The target was a protein of the SRPBCC family from Pseudomonadota, possibly a single domain of it. Its binding site combined a strand and loop rich in small residues, neighbouring loops that were largely nonpolar, and one face of a helix. The binder was a nanobody of 117 residues.

Target sequence: MAKVKMSTPLPVPADQVWKLIGGFNALPDWHPAVQKSELADGGRVRRLQLLGGASLVERMESFDDNDHVYTYSIEKGALPVANYKSTVRVRQDEGKEGCVVEWSGDFVPAGVPENDAVATMQGIYQAGLDNLRKLFNV

Starting nanobody: QVQLQESGGGLVQPGGSLRLSCAASGSSFSALVLGWYRQAPGKQRELVAAIDTNGDTNYADSVKGRFTISRDNAKNTVYLQMNSLKPEDTAVYYCTAFDFAPFRQYWGQGTQVTVSS

The two are predicted to dock like this:
């Protein structure tokens, strides 16, 4: 079981960041790899169109709007991983104006060596976190 | 770095077939998403087909049932079998590879496909 956990601080309140990233259908608004997202199954599934032409289908496993966190899994994937479970969270820095966005995943490599699967997930998480810093002028 | 080289384009009559090949050089071929895009004169480049790291495919509606993408990881090669060709399939076809680490899309030089009686 491989694990990737990445984070970035942002100099804005957690609520402000959550407005952008907390919707399960919001990936095209902030992640550069995602061209389109459509909800299915009552909003519990997102069907994604990725750069390069691949499709990815993900299922929400838990959602907490007050704590700014959701978890999800891959139902049908473009990615070289299996048993994938991921968490997106925005944590308010206590007593401060800023927050920390955290993105983590647990998975088994599929069809590739472990270091390639880890590098793939690191690249995806890094691209999203870098773009968030850009969108919030960091 | 990934370098891509297409082959197999040419002139074909309507209803005919062609098979495009794209040889990739560089490391980590099996971790790439591979695809074919096309661009007709005066039009925007459009996705034709993609095949992911798991072998799952995605096709433009205009080519479903007629075109088949496949990959051979042992030969670092992606293919596009194009059957039942129509004049509207005339375009330059580009092989692509998308890598998540580094986050980058690579393009071949293109190969011309012309469908004309």
């Amino acid at each position: 079981m491989a694990k990737v956990k990445m984070s970035t601080p942002l100099p804005v309140p957690a609520d402000q960041v959550w407005k952008l990233i907390g919707g399960f259908n919001a990936l095209p608004d902030w992640h550069p790899a995602v061209q389109k997202s459509e909800l299915a199954d009552g909003g519990r599934v997102r069907r994604l169109q990725l750069l390069g032409g691949a499709s990815l289908v993900e299922r929400m496993e838990s959602f907490d709007d007050n704590d700014h966190v959701y978890t999800y899994s891959i139902e049908k994937g473009a990615l070289p991983v299996a048993n994938y479970k991921s968490t997106v969270r925005v944590r308010q820095d206590e007593g401060k104006e800023g927050c920390v966005v955290e993105w983590s995943g647990d998975f088994v490599p599929a069809g590739v060596p472990e270091n390639d699967a880890v590098a793939t997930m690191q690249g995806i998480y890094q691209a999203g976190l870098d773009n968030l810093r850009k969108l919030f002028n960091v | 770095q990934v370098q891509l080289q297409e082959s197999g384009g040419g002139l074909v009559q309507p209803g005919g077939s062609l098979r495009l090949s794209c040889a990739a050089s560089g490391s980590s071929f099996s971790a790439l998403v591979l695809g074919w895009y096309r661009q007709a004169p005066g039009k925007q480049r459009e996705l034709v087909a993609a095949i992911d790291t798991n072998g799952d495919t995605n096709y433009a509606d205009s080519v479903k049932g007629r075109f088949t993408i496949s990959r051979d990881n042992a030969k670092n090669t992606v293919y596009l079998q194009m059957n039942s060709l129509k004049p509207e399939d005339t375009a330059v076809y580009y092989c692509t590879a998308f890598d998540f680490a580094p986050f980058r899309q690579y393009w071949g030089q293109g190969t011309q496909v012309t469908v004309s009686s």

Numbering is sequential along each chain and follows no antibody scheme. Nothing here was measured: the structures were predicted, and every judgement of binding was inferred from them.

In the starting model, the nanobody's second binding loop, CDR2, hydrogen-bonded through T53, N54 and N58, mostly to target backbone. CDR3 supplied nonpolar contact through F98, F100, A101 and F103, while V33 of CDR1 and L47 of the framework rested on target A54 and G53, respectively. Each candidate was compared with the reference, the best design up to that point, and its mutations were kept only if it became the new reference.

## Candidate 1: S30D + D52N

S30D + D52N was predicted to be severely damaging. In the reference, S30 of CDR1 grazed target G111 and V112, and D52 of CDR2 lay against target A78. The candidate could not be placed reliably on the target, so there were no new contacts to interpret, and neither mutation could be singled out.

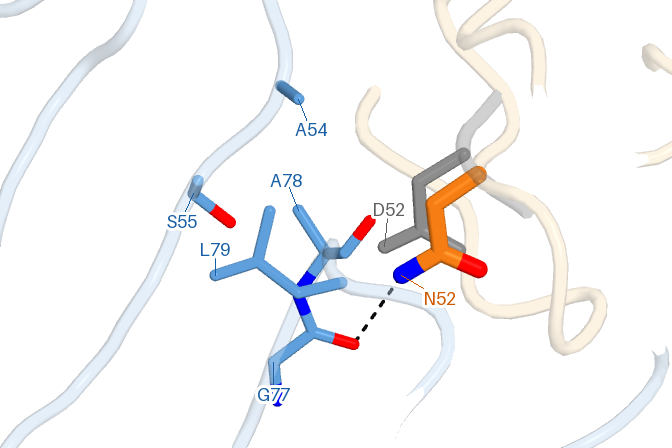
D52N near target S55, G77 and A78, with the old side chain in gray, the new one in orange and target residues in blue. Here and below, any dashes link polar atoms that lie close in one sampled model; the text follows the consensus of the predictions, so the two can differ.

## Candidate 2: S28D

On its own, S28D in CDR1 was predicted to be highly damaging. The serine had lightly touched target D116, whereas the aspartate held no stable contact, plausibly because the two negative charges repelled. Other contacts shifted too: binder Y37 reached target G52, but binder N54 lost its hydrogen bond to the backbone of target L79.

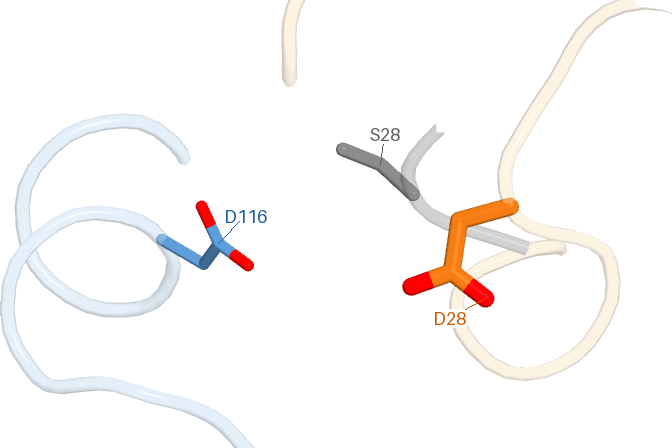
S28D shown with target D116.

## Candidate 3: D56T + F100L

The prediction for D56T + F100L was that it would be very damaging. D56 of CDR2 had only skimmed target K76 and G77, but F100 of CDR3 had nestled among target L79, T120 and I124. No dependable binding arrangement emerged. Leucine may have filled that largely nonpolar patch less well than an aromatic ring, although D56T could also have contributed.

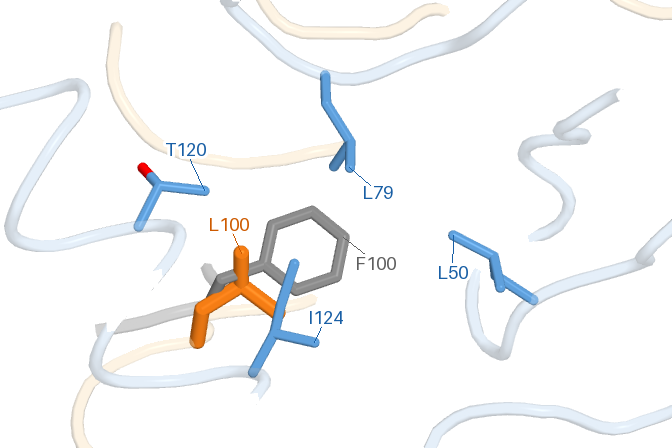
F100L with target L50, L79, T120 and I124.

## Candidate 4: V33S

V33S, in CDR1, was predicted to be strongly damaging. Valine had pressed against target A54, which the smaller, polar serine hardly reached. Binder N54 and N58 lost their hydrogen bonds to target L79 and S55, and new contacts from binder Y37 and Q105 did not compensate. The valine's nonpolar bulk probably helped to seat the neighbouring CDR2.

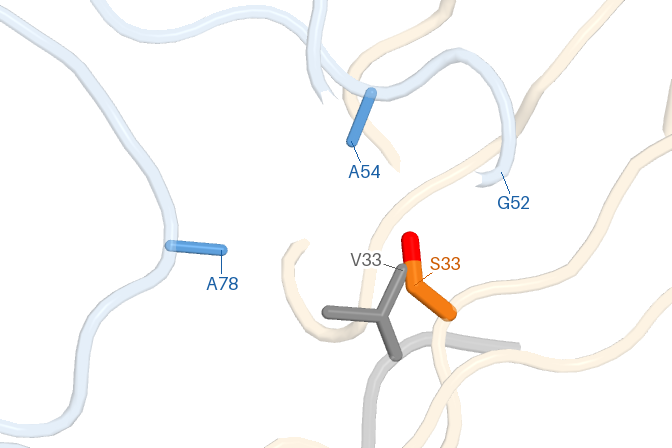
V33S with target G52, A54 and A78.

## Candidate 5: A50Y + D52F

Placing two aromatic residues in CDR2, A50Y + D52F, was predicted to be severely damaging. Binder A50 had sat against target G53, and binder D52 against target A78. Such small residues let two chains approach closely, so the rings may have lacked room. The complex was too uncertain to confirm this.

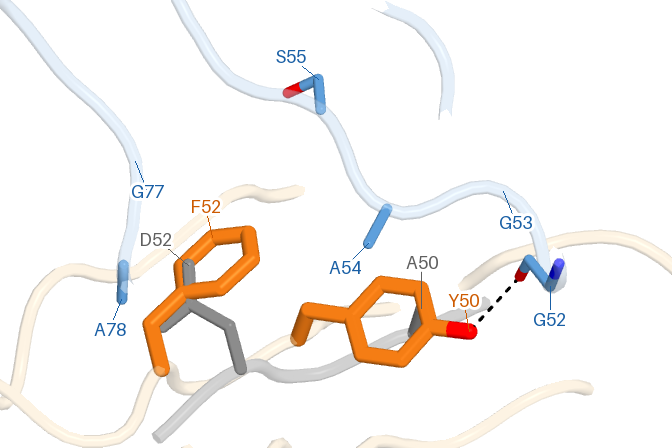
A50Y + D52F with target G53, A54, S55 and A78.

## Candidate 6: D52R

D52R alone was predicted to be very damaging. Aspartate had rested on target A78, but with arginine the nanobody had no trustworthy placement. This isolated binder position 52 as sensitive, though it did not separate the effect of a longer side chain from that of a reversed charge.

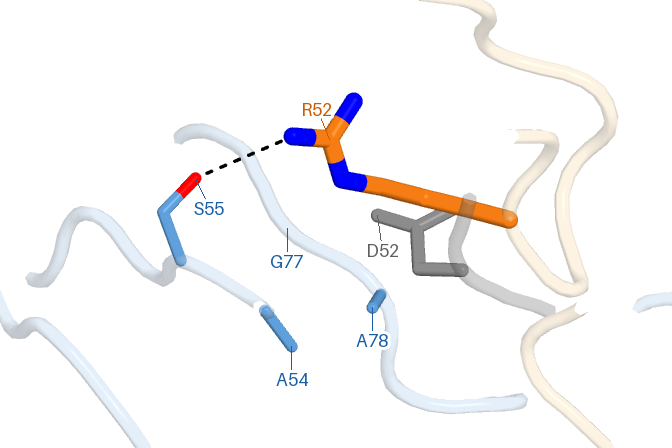
D52R with target A54, S55, G77 and A78.

## Candidate 7: S28I + A31T

The CDR1 pair S28I + A31T was predicted to be damaging. Binder I28 only brushed target D116, as serine had. Binder T31 made firmer contact with target V112 than alanine did, while binder F98 came away from target G52. A nonpolar isoleucine beside a carboxylate may have been unfavourable, but the two mutations' effects could not be separated.

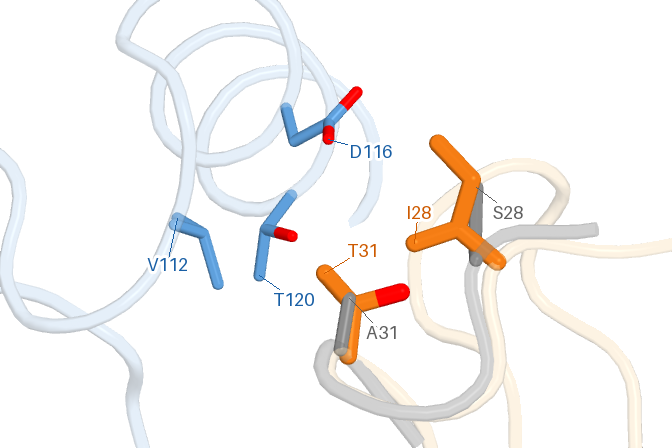
S28I + A31T with target V112, D116 and T120.

## Candidate 8: S30I + D52H

Together, S30I + D52H were predicted to be highly damaging. Binder I30 settled on target V112 and P113, where serine had made only glancing contact nearby, and binder H52 touched target A54 as well as A78. However, binder V33 lost target A54, and the CDR2 hydrogen bonds to target L79 and S55 disappeared. The added packing seemed to come at the expense of the existing fit.

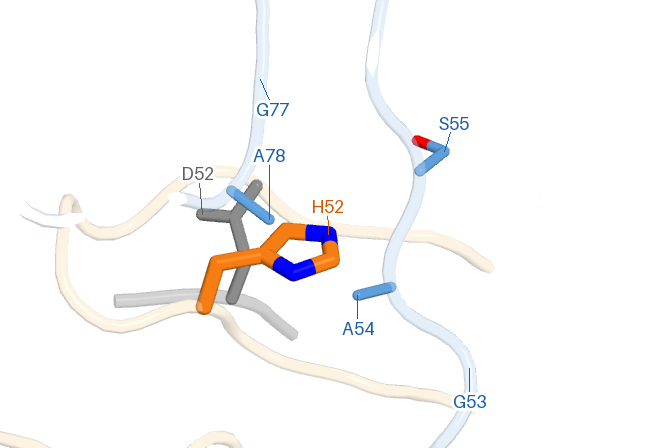
D52H with target G53, A54, S55 and A78.

## Candidate 9: S30T + V33Y

S30T + V33Y came out as strongly damaging in the prediction. Binder T30 lost the serine's faint contacts. Binder Y33 kept target A54 and extended to target A78, hydrogen-bonding to its backbone, but binder N54 lost its bond to target L79 and binder F98 left target G52. Both losses had also accompanied V33S, suggesting that position 33 suited a side chain of about valine's size.

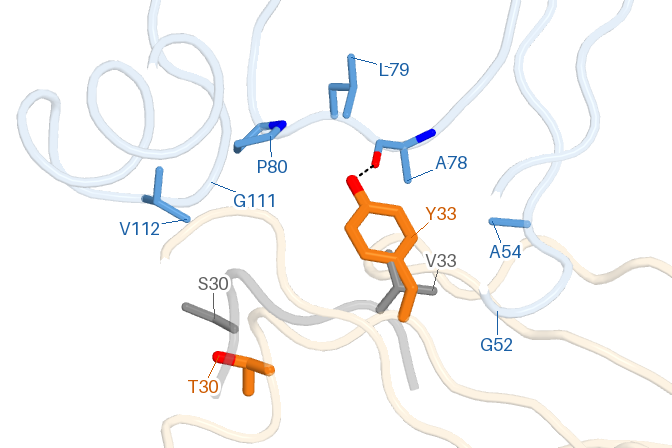
S30T + V33Y with target A54, A78, G111 and V112.

## Candidate 10: S28Y + D52E

A damaging effect was predicted for S28Y + D52E. Binder Y28 gave up the light touch on target D116. The longer E52 retained target A78, added A54, and hydrogen-bonded to both the backbone and side chain of target S55. Meanwhile binder N58 lost its own bond to S55, and binder N54 lost those to target G77 and L79. New hydrogen bonds may bring no benefit when they displace established ones.

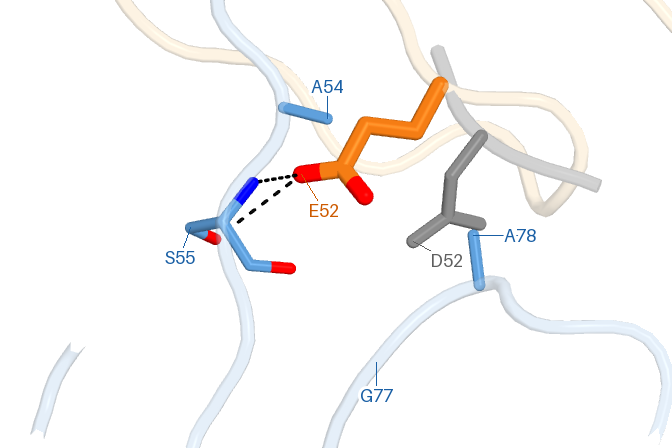
D52E with target A54, S55, G77 and A78.

## Candidate 11: A31V

A31V, in CDR1, was predicted to be advantageous, and this candidate became the reference. Alanine had scarcely reached target V112, whereas valine lay against both V112 and D116, with no contacts lost elsewhere. Its slightly larger nonpolar side chain probably filled spare room between the target's loop and helix.

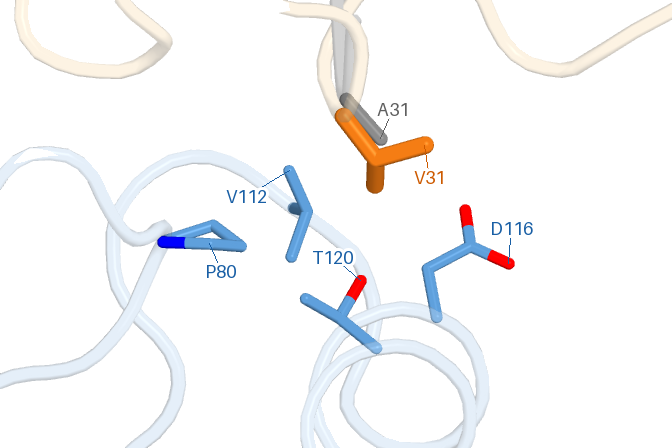
A31V with target P80, V112, D116 and T120.

## Candidate 12: T53S + N58F

Against the new reference, T53S + N58F was predicted to be severely damaging. Binder S53 kept the hydrogen bond to the backbone of target A78 but, lacking threonine's methyl group, lost target P80. Binder F58 could not reproduce asparagine's hydrogen bonds to target G53 and S55, and merely grazed G53. Either loss in CDR2 could have mattered.

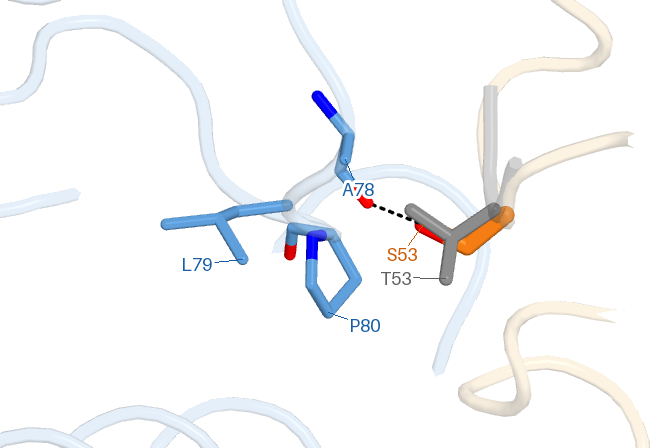
T53S with target A78, L79 and P80.

## Candidate 13: T53P + Q105F

The combination T53P + Q105F was predicted to be advantageous and was carried forward with A31V. Binder P53 gave up the hydrogen bond to target A78 but stayed against target P80. In CDR3, Q105 had only brushed target G52, while F105 covered both L51 and G52, and binder F103 withdrew from L51. The gain may have come from the ring's nonpolar contact, from proline stiffening CDR2, or from both.

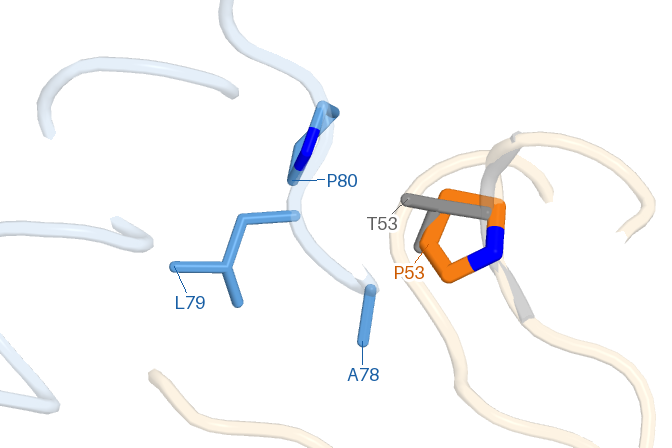
T53P with target A78, L79 and P80.

## Candidate 14: N58L

By itself, N58L was predicted to be highly damaging. Leucine still touched target G53, but the hydrogen bonds to that residue's backbone and to target S55 were gone, and framework L47 of the binder lost contact with G53. Since leucine is close to asparagine in size, the missing amide was the likely cause, which also fitted the result with N58F.

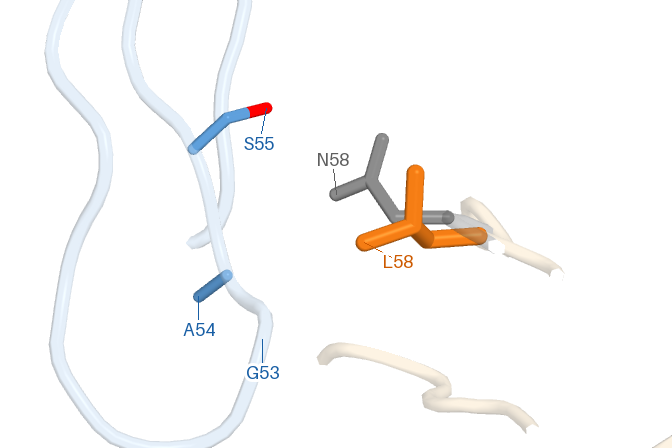
N58L with target G53, A54 and S55.

## Candidate 15: V31F

Enlarging the CDR1 valine through V31F was predicted to be very damaging. Phenylalanine kept target V112 but lost D116. A hydrogen bond from binder S28 to D116, present in the reference by this stage, also broke, as did the links from binder P53 to target P80 and from binder N54 to target L79. The space that accommodated valine was apparently too small for a ring.

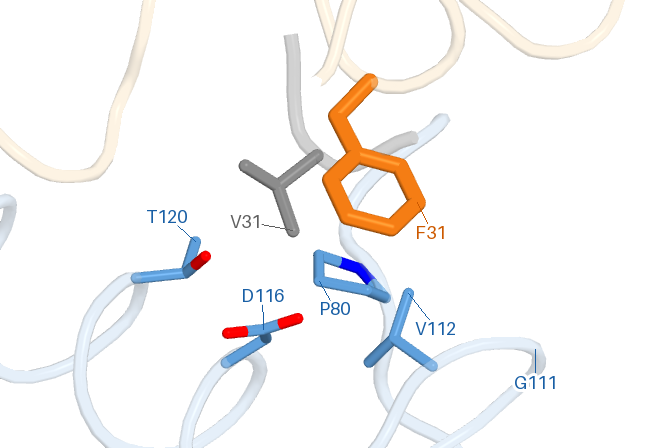
V31F with target P80, V112 and D116.

## Candidate 16: S30R + F103L

For S30R + F103L the predicted effect was advantageous, and both mutations entered the reference. Binder R30 stayed peripheral, skimming target G111 in addition to V112. Binder L103 met target P32, A33 and A127 just as phenylalanine had, while binder F98 gained target G52 and binder F100 gained target L50. The smaller leucine may have let CDR3 settle more closely, but a contribution from arginine could not be excluded.

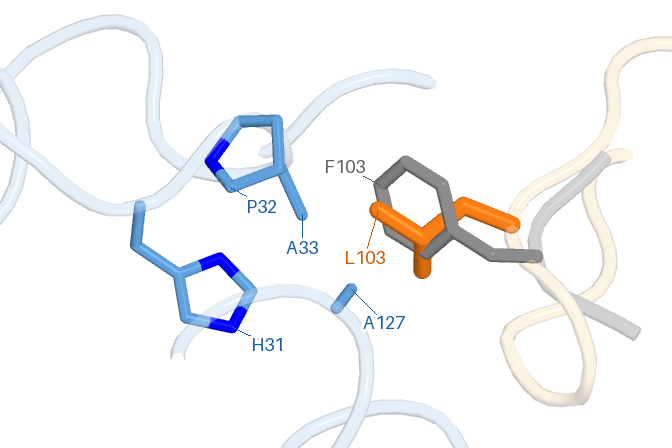
F103L with target H31, P32, A33 and A127.

## Candidate 17: V33I + D52N

V33I + D52N was predicted to be damaging. Binder I33 remained on target A54, and binder N52 kept target A78 while adding a hydrogen bond to the backbone of target G77. Yet binder N54 and N58 lost their bonds to target L79 and S55, and binder F100 left target L50. Even conservative mutations appeared able to disturb this closely fitted region.

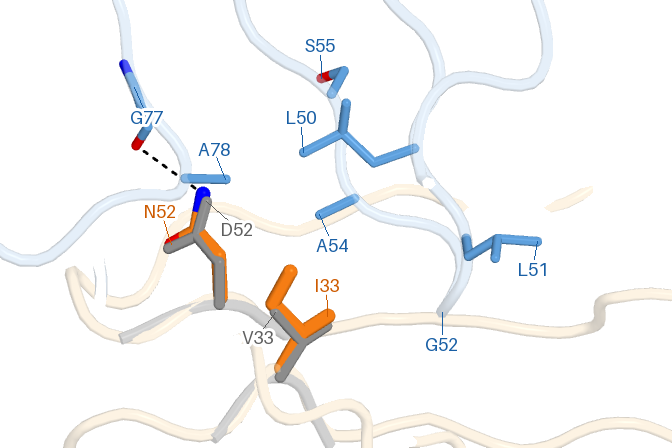
V33I + D52N with target A54, S55, G77 and A78.

## The final design and what the target favoured

The best design overall was candidate 16, carrying S30R + A31V + T53P + F103L + Q105F. Relative to the starting nanobody, this set was predicted to be strongly advantageous, and its interface was modelled with confidence.

Final sequence: QVQLQESGGGLVQPGGSLRLSCAASGSSFRVLVLGWYRQAPGKQRELVAAIDPNGDTNYADSVKGRFTISRDNAKNTVYLQMNSLKPEDTAVYYCTAFDFAPLRFYWGQGTQVTVSS

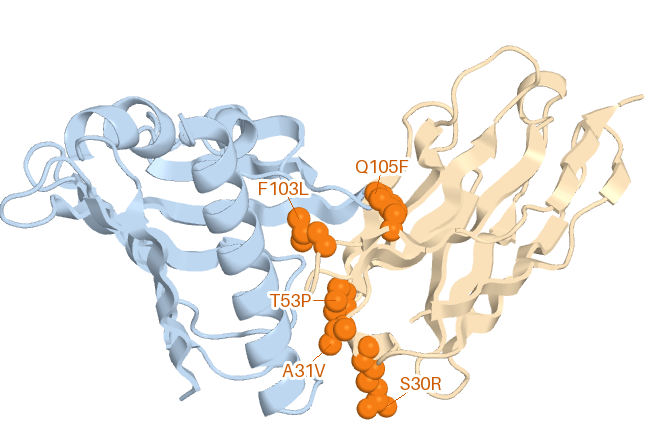
The whole final complex, with the target in pale blue, the binder in pale orange and side chains that differ from the start as orange spheres.

The predictions favoured a binder with a precise polar centre and well-sized nonpolar residues around it. At the centre, the amide of binder N54 bonded to the backbone of target G77 and L79, and that of N58 to target G53 and S55. Beside them the preferred binder residues were compact: valine at 33, alanine at 50 and aspartate at 52. Every candidate that replaced D52 fared worse, although only arginine was tried alone.

Around that centre, the favoured binder had valine at 31 against target V112 and D116, serine at 28 to hydrogen-bond with D116, and proline at 53 against target P80. In CDR3, F98 and F105 covered target L51 and G52, F100 occupied the patch of target L50, L79, T120 and I124, A101 met target A119, and leucine sufficed at 103. The mutations at 53 and 105, like those at 30 and 103, were supported only as pairs.

The predictions disfavoured a negative charge at binder position 28, a ring at 31, a small polar or bulky residue at 33, large side chains around 50 and 52, and a nonpolar residue at 58. Above all, they favoured added nonpolar contact that left the hydrogen bonds of binder N54 and N58 intact.